Substitutions in an antibody Fv modelled against a bacterial DUF3565 protein

The target was a bacterial DUF3565 domain-containing protein, of which the sequence used may represent one domain. The binder was an antibody Fv, numbered sequentially along each chain. All structures and binding effects described here were inferred by computation, and none was observed experimentally.

Target sequence: MPEYCVNKNLDSQGKNHEVHRLDQHRRKDGTFGYCRWLPKKENQVELGWHLGCAQAVQKSKREHFANSDGCFHCSEECHEG

Starting heavy and light chains: VH: DVQLQESGPSLVKPSQTLSLTCSVTGDSVTRNFFSWIRKFPGNRLEYMGFVSDVGSTYYNPSLKSRISITRDTSKNQYYLDLNSVTTEDTATYYCANLLGEYWGQGTLVTVSA VL: DIVLTQSPATLSVTPGNSVSLSCRASQSVFGDLHWYQQKSHESPRLLIKYASTRVSGIPSRFSGSGSGTDFTLSINSVETEDFGMYFCQQIFDMPWTFGGGTKLEIK

Predicted structure:
Amino acid sequence: MPEYCVNKNLDSQGKNHEVHRLDQHRRKDGTFGYCRWLPKKENQVELGWHLGCAQAVQKSKREHFANSDGCFHCSEECHEG
Amino acid sequence: DVQLQESGPSLVKPSQTLSLTCSVTGDSVTRNFFSWIRKFPGNRLEYMGFVSDVGSTYYNPSLKSRISITRDTSKNQYYLDLNSVTTEDTATYYCANLLGEYWGQGTLVTVSA
Amino acid sequence: DIVLTQSPATLSVTPGNSVSLSCRASQSVFGDLHWYQQKSHESPRLLIKYASTRVSGIPSRFSGSGSGTDFTLSINSVETEDFGMYFCQQIFDMPWTFGGGTKLEIK
Repeated sequence: MPEYCVNKNLDSQGKNHEVHRLDQHRRKDGTFGYCRWLPKKENQVELGWHLGCAQAVQKSKREHFANSDGCFHCSEECHEG
Repeated sequence: DVQLQESGPSLVKPSQTLSLTCSVTGDSVTRNFFSWIRKFPGNRLEYMGFVSDVGSTYYNPSLKSRISITRDTSKNQYYLDLNSVTTEDTATYYCANLLGEYWGQGTLVTVSA
Repeated sequence: DIVLTQSPATLSVTPGNSVSLSCRASQSVFGDLHWYQQKSHESPRLLIKYASTRVSGIPSRFSGSGSGTDFTLSINSVETEDFGMYFCQQIFDMPWTFGGGTKLEIK
């Protein structure tokens, strides 16, 4: 159960605000650590503790950015592109 | 076989700190999240907060500066400290795992002068 | 905070009859709702997780349904051991909150 944030800035395609988990975890490449695509702290909007990225994305869409999307790397099951 | 058991005083005076212990057997405070929950007279339940498997904490904003949840990994215990109590903190206090699959028996704490 | 409103506050039933308990959320919690039973002098017992999944060891007469804002706990053919308090809890957003409870009592 991680904390989550959403990036205040749009992704590289200018399309979505990405939701990231804030805990250390096992990455897709097998290494352990934080998501490598986390925004700088000043660009993070806190979403709080959630059981998974689905809850975090829905909170972000309701409260911050309708075009919220899961980060492909740390929240892939919630990534729609 | 997971078991949780609360322990601590049953009577606390106003302005003091309420301190409780949860002893965990059959599970580990380093593998799972563990919570404190209280039930007021009149059957109102309040989720107080948790300690994570790595020692991070969440506190209900309603309790923000008054609550502290800590753990002792060598004893496999976690603790509740609630500062500056009033009679409104009279409740049955429960320890539980994060998703409520296992609960302690509960301990009634009365705050009275 | 997400408010859960349970109704009715008290439900009187003759053993053998079936009942439905309502839980309504002030905003969508999707499927992130648990149901608990609490009998006198006992701790809460998890019955239904994630709106509809019965916990192992819970009798099949208990079932949960609903999503979003409207949820129902159904008890088919109530037995005498079923009397007590029933609470819903949302686990969608912090702080997690409980409903005010429904007391199930013998008619």

The site on the target comprised loop residues Met1, His50 and Leu51, strand residues Glu3 and Trp49, and a helical face formed by Ala54, Gln55, Gln58, Lys59, Arg62 and Glu63. In the starting model, the heavy chain covered mainly Met1 and Trp49, the light chain faced the helix, and both reached Leu51. Each mutant was made from, and compared with, the baseline, meaning the best design up to that point.

Heavy Thr57Val came out about level with the starting design in the prediction and was not kept. Threonine and valine are similar in shape, and both only grazed target Trp49, so the hydroxyl of this CDR-H2 residue appeared to matter little.

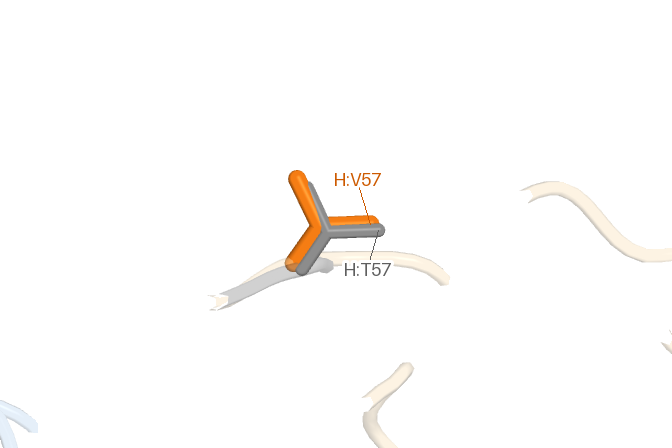
Heavy Thr57Val, with no target residue near enough to draw; in the close-ups, old side chains are gray, new ones orange and target residues blue. Only one of the repeated predictions is pictured each time, with dashes for its possible hydrogen bonds; some don't hold up in repeat predictions, and the text doesn't count them.

Heavy Ser56Lys came out ahead in the prediction and became the baseline. Both residues lay against target Trp49 from CDR-H2. The long lysine side chain may cover the indole ring better, and its positive charge may suit nearby target Glu3, although no steady salt bridge was seen in this model.

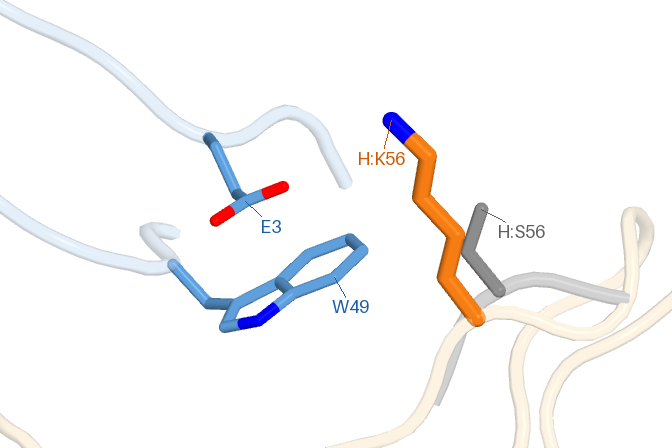
Heavy Ser56Lys with target Glu3 and Trp49.

Heavy Phe50Leu with light Phe92Met/Asp93Glu fell far behind in the prediction, and the complex could not be modelled reliably. In the baseline, heavy Phe50 rested on target Met1 and Trp49, light Phe92 on Gln55 and Gln58, and light Asp93 formed salt bridges with Lys59 and Arg62. Removing two aromatic rings and lengthening the acid could have disturbed both halves of the interface, but the effects could not be separated.

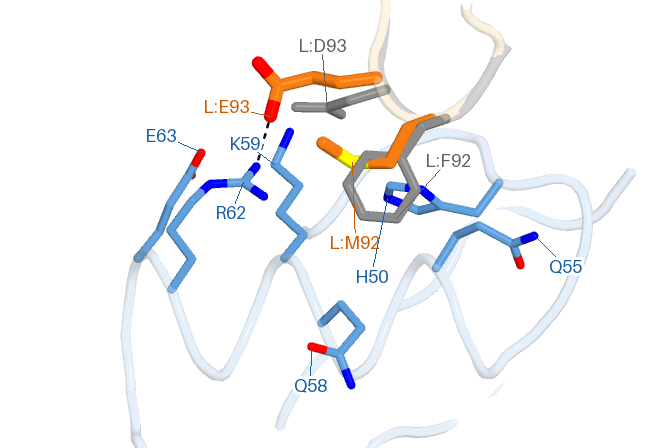
Light Phe92Met/Asp93Glu with target His50, Gln55, Gln58, Lys59, Arg62 and Glu63.

With heavy Val54Ser, the prediction put the mutant behind the baseline. Neither side chain at this CDR-H2 position made a lasting contact with the target, so the contacts did not explain the loss.

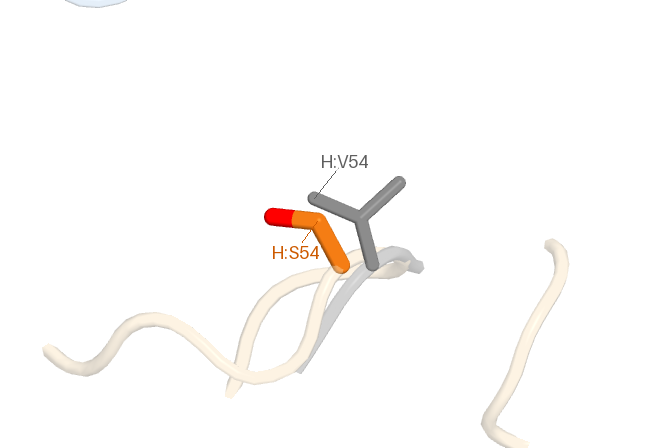
Heavy Val54Ser, with no target residue within drawing range.

Heavy Lys56Val came out far behind in the prediction. The lysine had lain against target Trp49, whereas the valine mutant gave no dependable binding geometry. Since serine had been tolerated here, shortness and lack of charge seemed an incomplete explanation; the branching of valine close to the backbone may also fit this loop poorly.

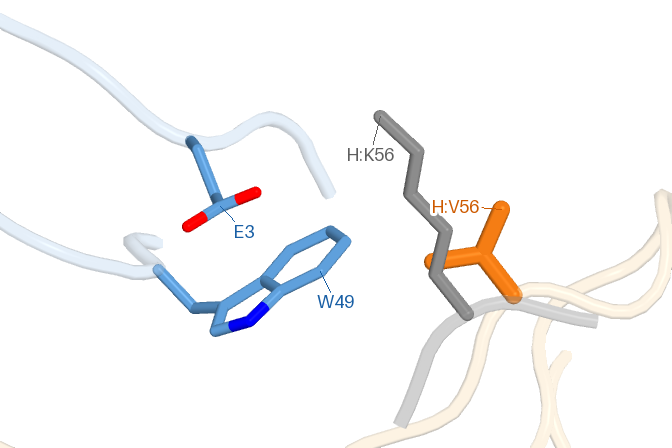
Heavy Lys56Val beside target Glu3 and Trp49.

Heavy Phe33Tyr/Thr57Val with light Gln27Glu ended up behind the baseline in the prediction. In CDR-H1, the tyrosine stayed on target Met1 and hydrogen-bonded to its backbone, but lost the phenylalanine's contact with Trp49. Heavy Val57 again only brushed Trp49. In CDR-L1, the glutamine's hydrogen bond and packing with target Arg62 gave way to a salt bridge. The new polar interactions thus brought no net benefit.

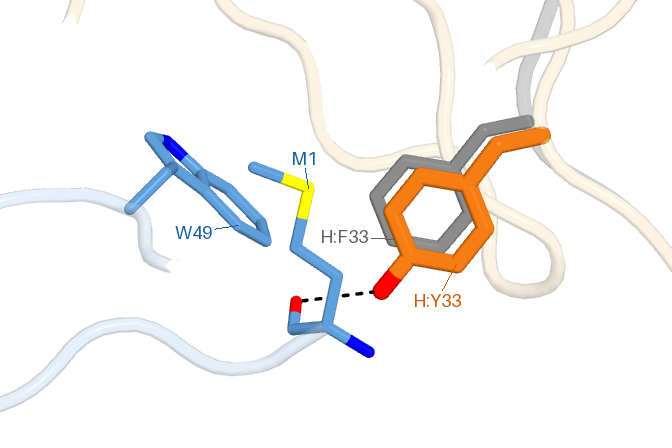
Heavy Phe33Tyr with target Met1 and Trp49.

Heavy Phe34Trp with light Gln27Val/Phe30Leu came out ahead in the prediction, and all three substitutions entered the baseline. Heavy residue 34 made no stable target contact in either form. Light Val27 gave up the hydrogen bond to target Arg62 and scarcely reached it, while light Leu30 kept the contact with Gln58 and added Ala54. Elsewhere, light Met94 settled against target Trp49, and the backbone of light Phe92 regained a hydrogen bond to His50 present in the starting model. Leucine may fit the helix more closely than a rigid ring does, but no single substitution could be credited.

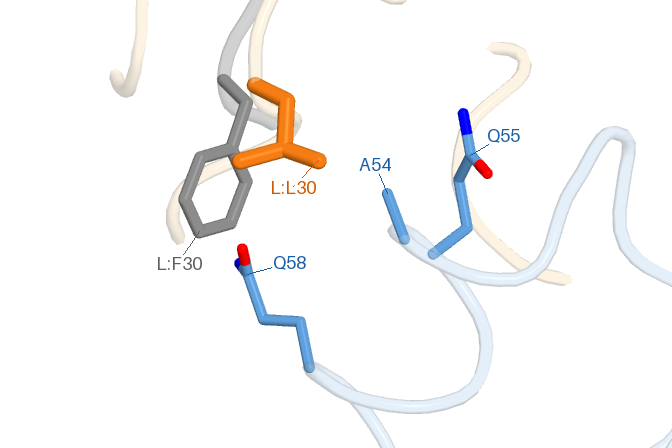
Light Phe30Leu against target Ala54, Gln55 and Gln58.

Light Gly31Ser left the prediction essentially unchanged and was not adopted. This CDR-L1 position had no persistent target contact as either residue. Light Asp93 lost its salt bridge to target Arg62 and light Met94 its contact with Trp49, which suggested that neither interaction was indispensable.

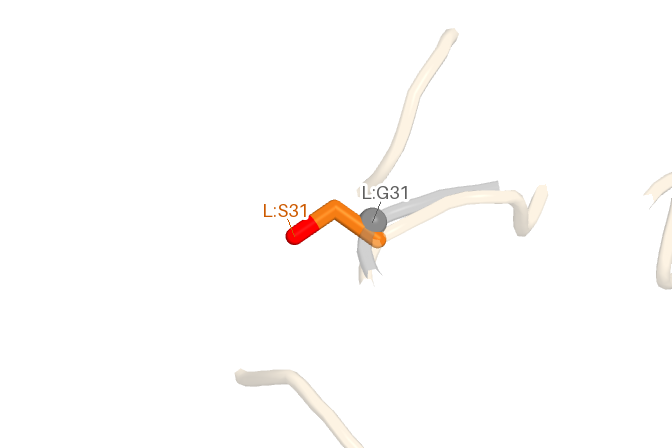
Light Gly31Ser, with no target residue close enough to show.

The mutant combining heavy Val29Ile/Trp34Phe with light Leu30Phe came out behind in the prediction. Neither CDR-H1 position engaged the target consistently, before or after. Light Phe30 touched target Gln58 but not Ala54, and both the light Phe92 hydrogen bond to His50 and the light Met94 contact with Trp49 disappeared. This reversal supported a role for heavy Trp34, light Leu30 or both, although heavy Val29Ile may have contributed.

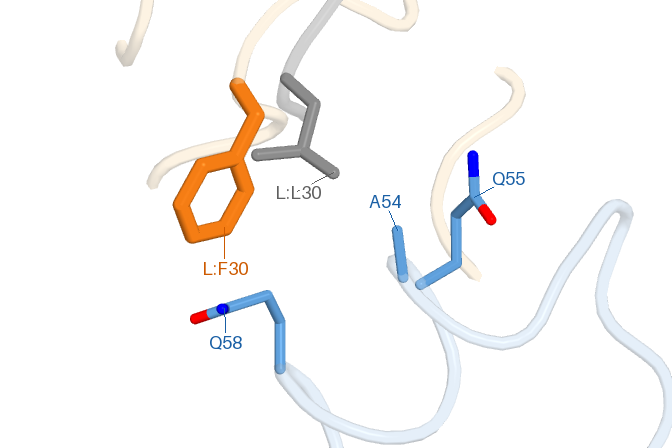
Light Leu30Phe with target Ala54, Gln55 and Gln58.

On its own, heavy Phe50Leu put the design far behind in the prediction. The CDR-H2 phenylalanine had contacted both target Met1 and Trp49, whereas leucine hardly reached Met1 and lost Trp49. A new salt bridge between heavy Lys56 and target Glu3 did not compensate. A broad aromatic face appeared necessary to span the two hydrophobic side chains, and its removal may have been enough to account for the earlier triple mutant containing this substitution.

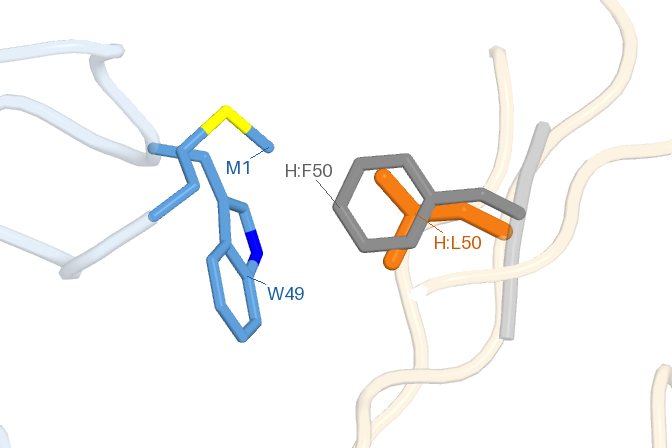
Heavy Phe50Leu beside target Met1 and Trp49.

For heavy Tyr58Phe/Leu98Val with light Ile91Ala, the prediction was far behind the baseline, with no trustworthy placement of the binder. The original residues had rested on target Trp49, Met1 and Leu51, respectively, from CDR-H2, CDR-H3 and CDR-L3. Each substitution removed atoms, so together they may have loosened the fit around the hydrophobic patch. Their individual costs remained unknown.

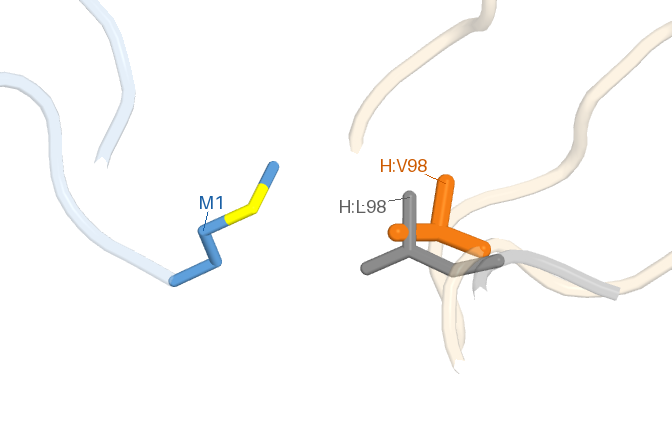
Heavy Leu98Val next to target Met1.

Heavy Lys56Arg came out roughly even in the prediction, and lysine was retained. Arginine preserved the packing on target Trp49 and added a salt bridge to Glu3. Either long, basic side chain seemed to suit the position, with no evident reward for the ion pair itself.

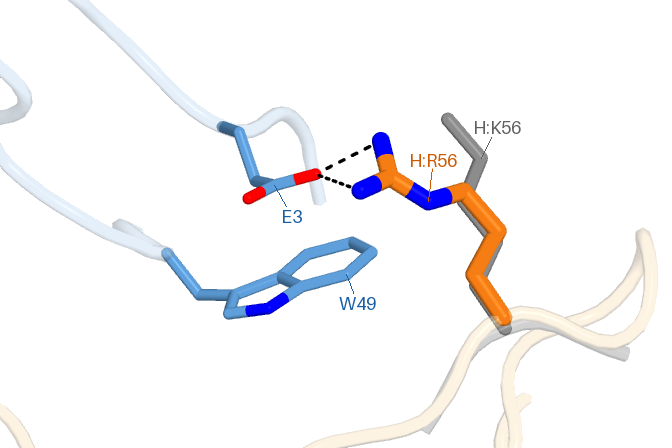
Heavy Lys56Arg with target Glu3 and Trp49.

Light Asp93Tyr was on a par with the baseline in the prediction and was not carried forward. The CDR-L3 aspartate had touched target His50 and Lys59 and formed salt bridges with Lys59 and Arg62, but sat near the like charge of Glu63. Tyrosine lay against His50, Lys59 and Arg62, hydrogen-bonding to Arg62 and to the Lys59 backbone. Heavy Lys56 paired with target Glu3, while light Leu30 lost its packing on Ala54 and Gln58, and light Asp32 its packing on Gln55. These gains and losses apparently balanced.

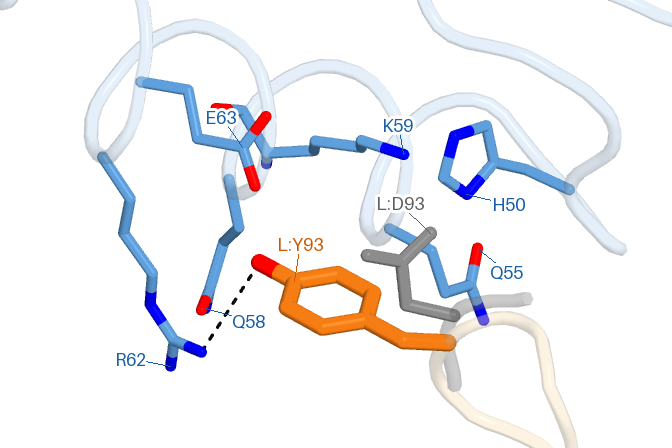
Light Asp93Tyr among target His50, Gln55, Gln58, Lys59, Arg62 and Glu63.

Light Val27Gln/Leu30Phe/Ile91Val came out far behind in the prediction. Light Gln27 recovered its hydrogen bond to target Arg62, light Phe30 kept Gln58 but lost Ala54, and light Val91 still touched Leu51. Light Tyr50 also reached target Leu51, and heavy Lys56 paired with Glu3. The contacts did not account for so large a drop; the returning phenylalanine and the smaller residue at position 91 were both plausible contributors.

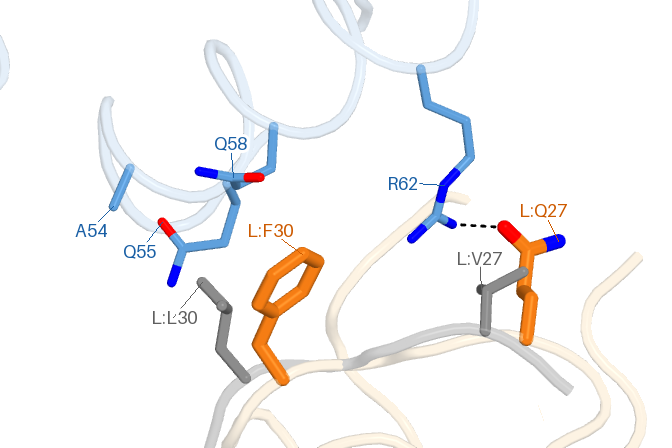
Light Val27Gln/Leu30Phe with target Ala54, Gln55, Gln58 and Arg62.

Heavy Thr57Leu with light Asp32Asn/Asp93Ile trailed far behind in the prediction. Light Ile93 lost the aspartate's salt bridges and packing, making only marginal contact with target Arg62. In CDR-L1, Asn32 kept the hydrogen bond to target Gln55 but not the packing. Light Leu30 left the helix, and light Phe92 lost its hydrogen bond to His50. The heavy chain gained a backbone hydrogen bond from Leu57 to target Trp49, a Ser52 contact with Trp49 and the Lys56 salt bridge to Glu3. These gains apparently could not offset the weaker light-chain engagement; unlike tyrosine, isoleucine offered no polar group to the basic residues.

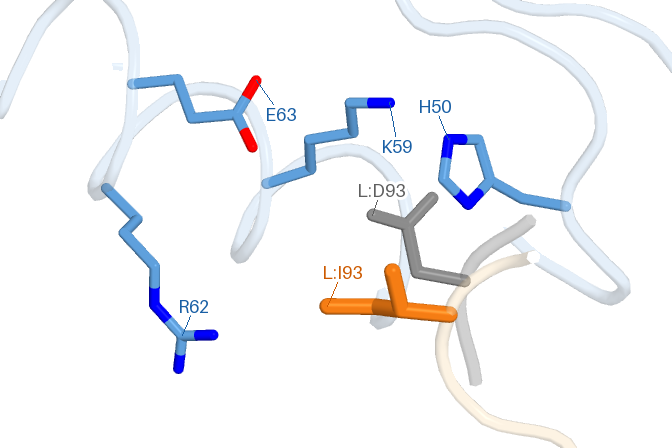
Light Asp93Ile with target His50, Lys59, Arg62 and Glu63.

Heavy Phe33Tyr alone came out neither ahead nor behind in the prediction, so phenylalanine stayed. Tyrosine again traded the target Trp49 contact for a hydrogen bond to the Met1 backbone. Light Val27 moved against target Arg62 and light Ser28 hydrogen-bonded to Gln58, while light Met94 left Trp49. Because heavy Thr57Val had also been neutral alone, the earlier loss with both probably reflected light Gln27Glu or the combination, although the baselines differed.

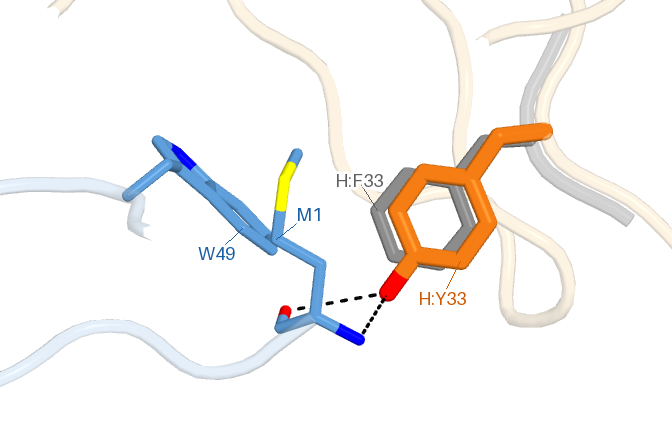
Heavy Phe33Tyr, as a single substitution, with target Met1 and Trp49.

Light Ile91Leu came out ahead in the prediction and became the baseline. Isoleucine had packed against target Leu51, whereas leucine only skimmed it, so direct contact did not explain the gain. Moving the branch away from the backbone while keeping the same volume may have helped CDR-L3 settle.

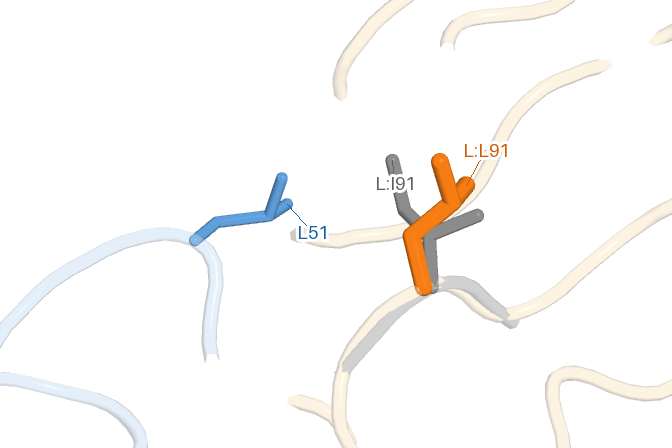
Light Ile91Leu beside target Leu51.

This mutant was the best design overall. It carried heavy Phe34Trp/Ser56Lys and light Gln27Val/Phe30Leu/Ile91Leu, had a confidently modelled interface, and came out far ahead of the starting design in the prediction.

Final heavy and light chains: VH: DVQLQESGPSLVKPSQTLSLTCSVTGDSVTRNFWSWIRKFPGNRLEYMGFVSDVGKTYYNPSLKSRISITRDTSKNQYYLDLNSVTTEDTATYYCANLLGEYWGQGTLVTVSA VL: DIVLTQSPATLSVTPGNSVSLSCRASVSVLGDLHWYQQKSHESPRLLIKYASTRVSGIPSRFSGSGSGTDFTLSINSVETEDFGMYFCQQLFDMPWTFGGGTKLEIK

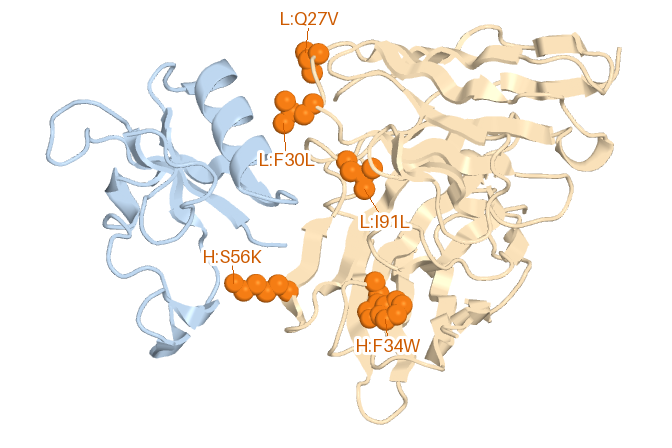
The final complex, with the target pale blue, the binder pale orange and side chains differing from the start shown as orange spheres.

Overall, the predictions favored close hydrophobic and aromatic cover of target Met1, Trp49 and Leu51. Heavy Phe50 was the most clearly needed ring, supported by heavy Phe33, Tyr58 and Leu98 and light Met94 and Trp96. Heavy position 33 accepted phenylalanine or tyrosine, and heavy position 56 did best with lysine or arginine along Trp49, near Glu3. Light position 91 preferred leucine to isoleucine, despite less direct contact.

Along the target helix, the favored arrangement placed light Leu30 against Ala54, Gln55 and Gln58, with light Asp32 hydrogen-bonded to Gln55. Light Phe92 lay on both glutamines and bonded to His50 through its backbone. Light position 93 accepted aspartate or tyrosine, each able to make polar interactions with Lys59 and Arg62. Heavy Trp34 and light Val27 accompanied light Leu30, but their separate value was unresolved.

The predictions argued against leucine at heavy position 50, valine at heavy position 56 and serine at heavy position 54. They also disfavored combinations that trimmed side chains around the hydrophobic patch, restored light Phe30 or replaced both light Asp32 and Asp93. An added salt bridge or hydrogen bond was not in itself a sign of better predicted binding.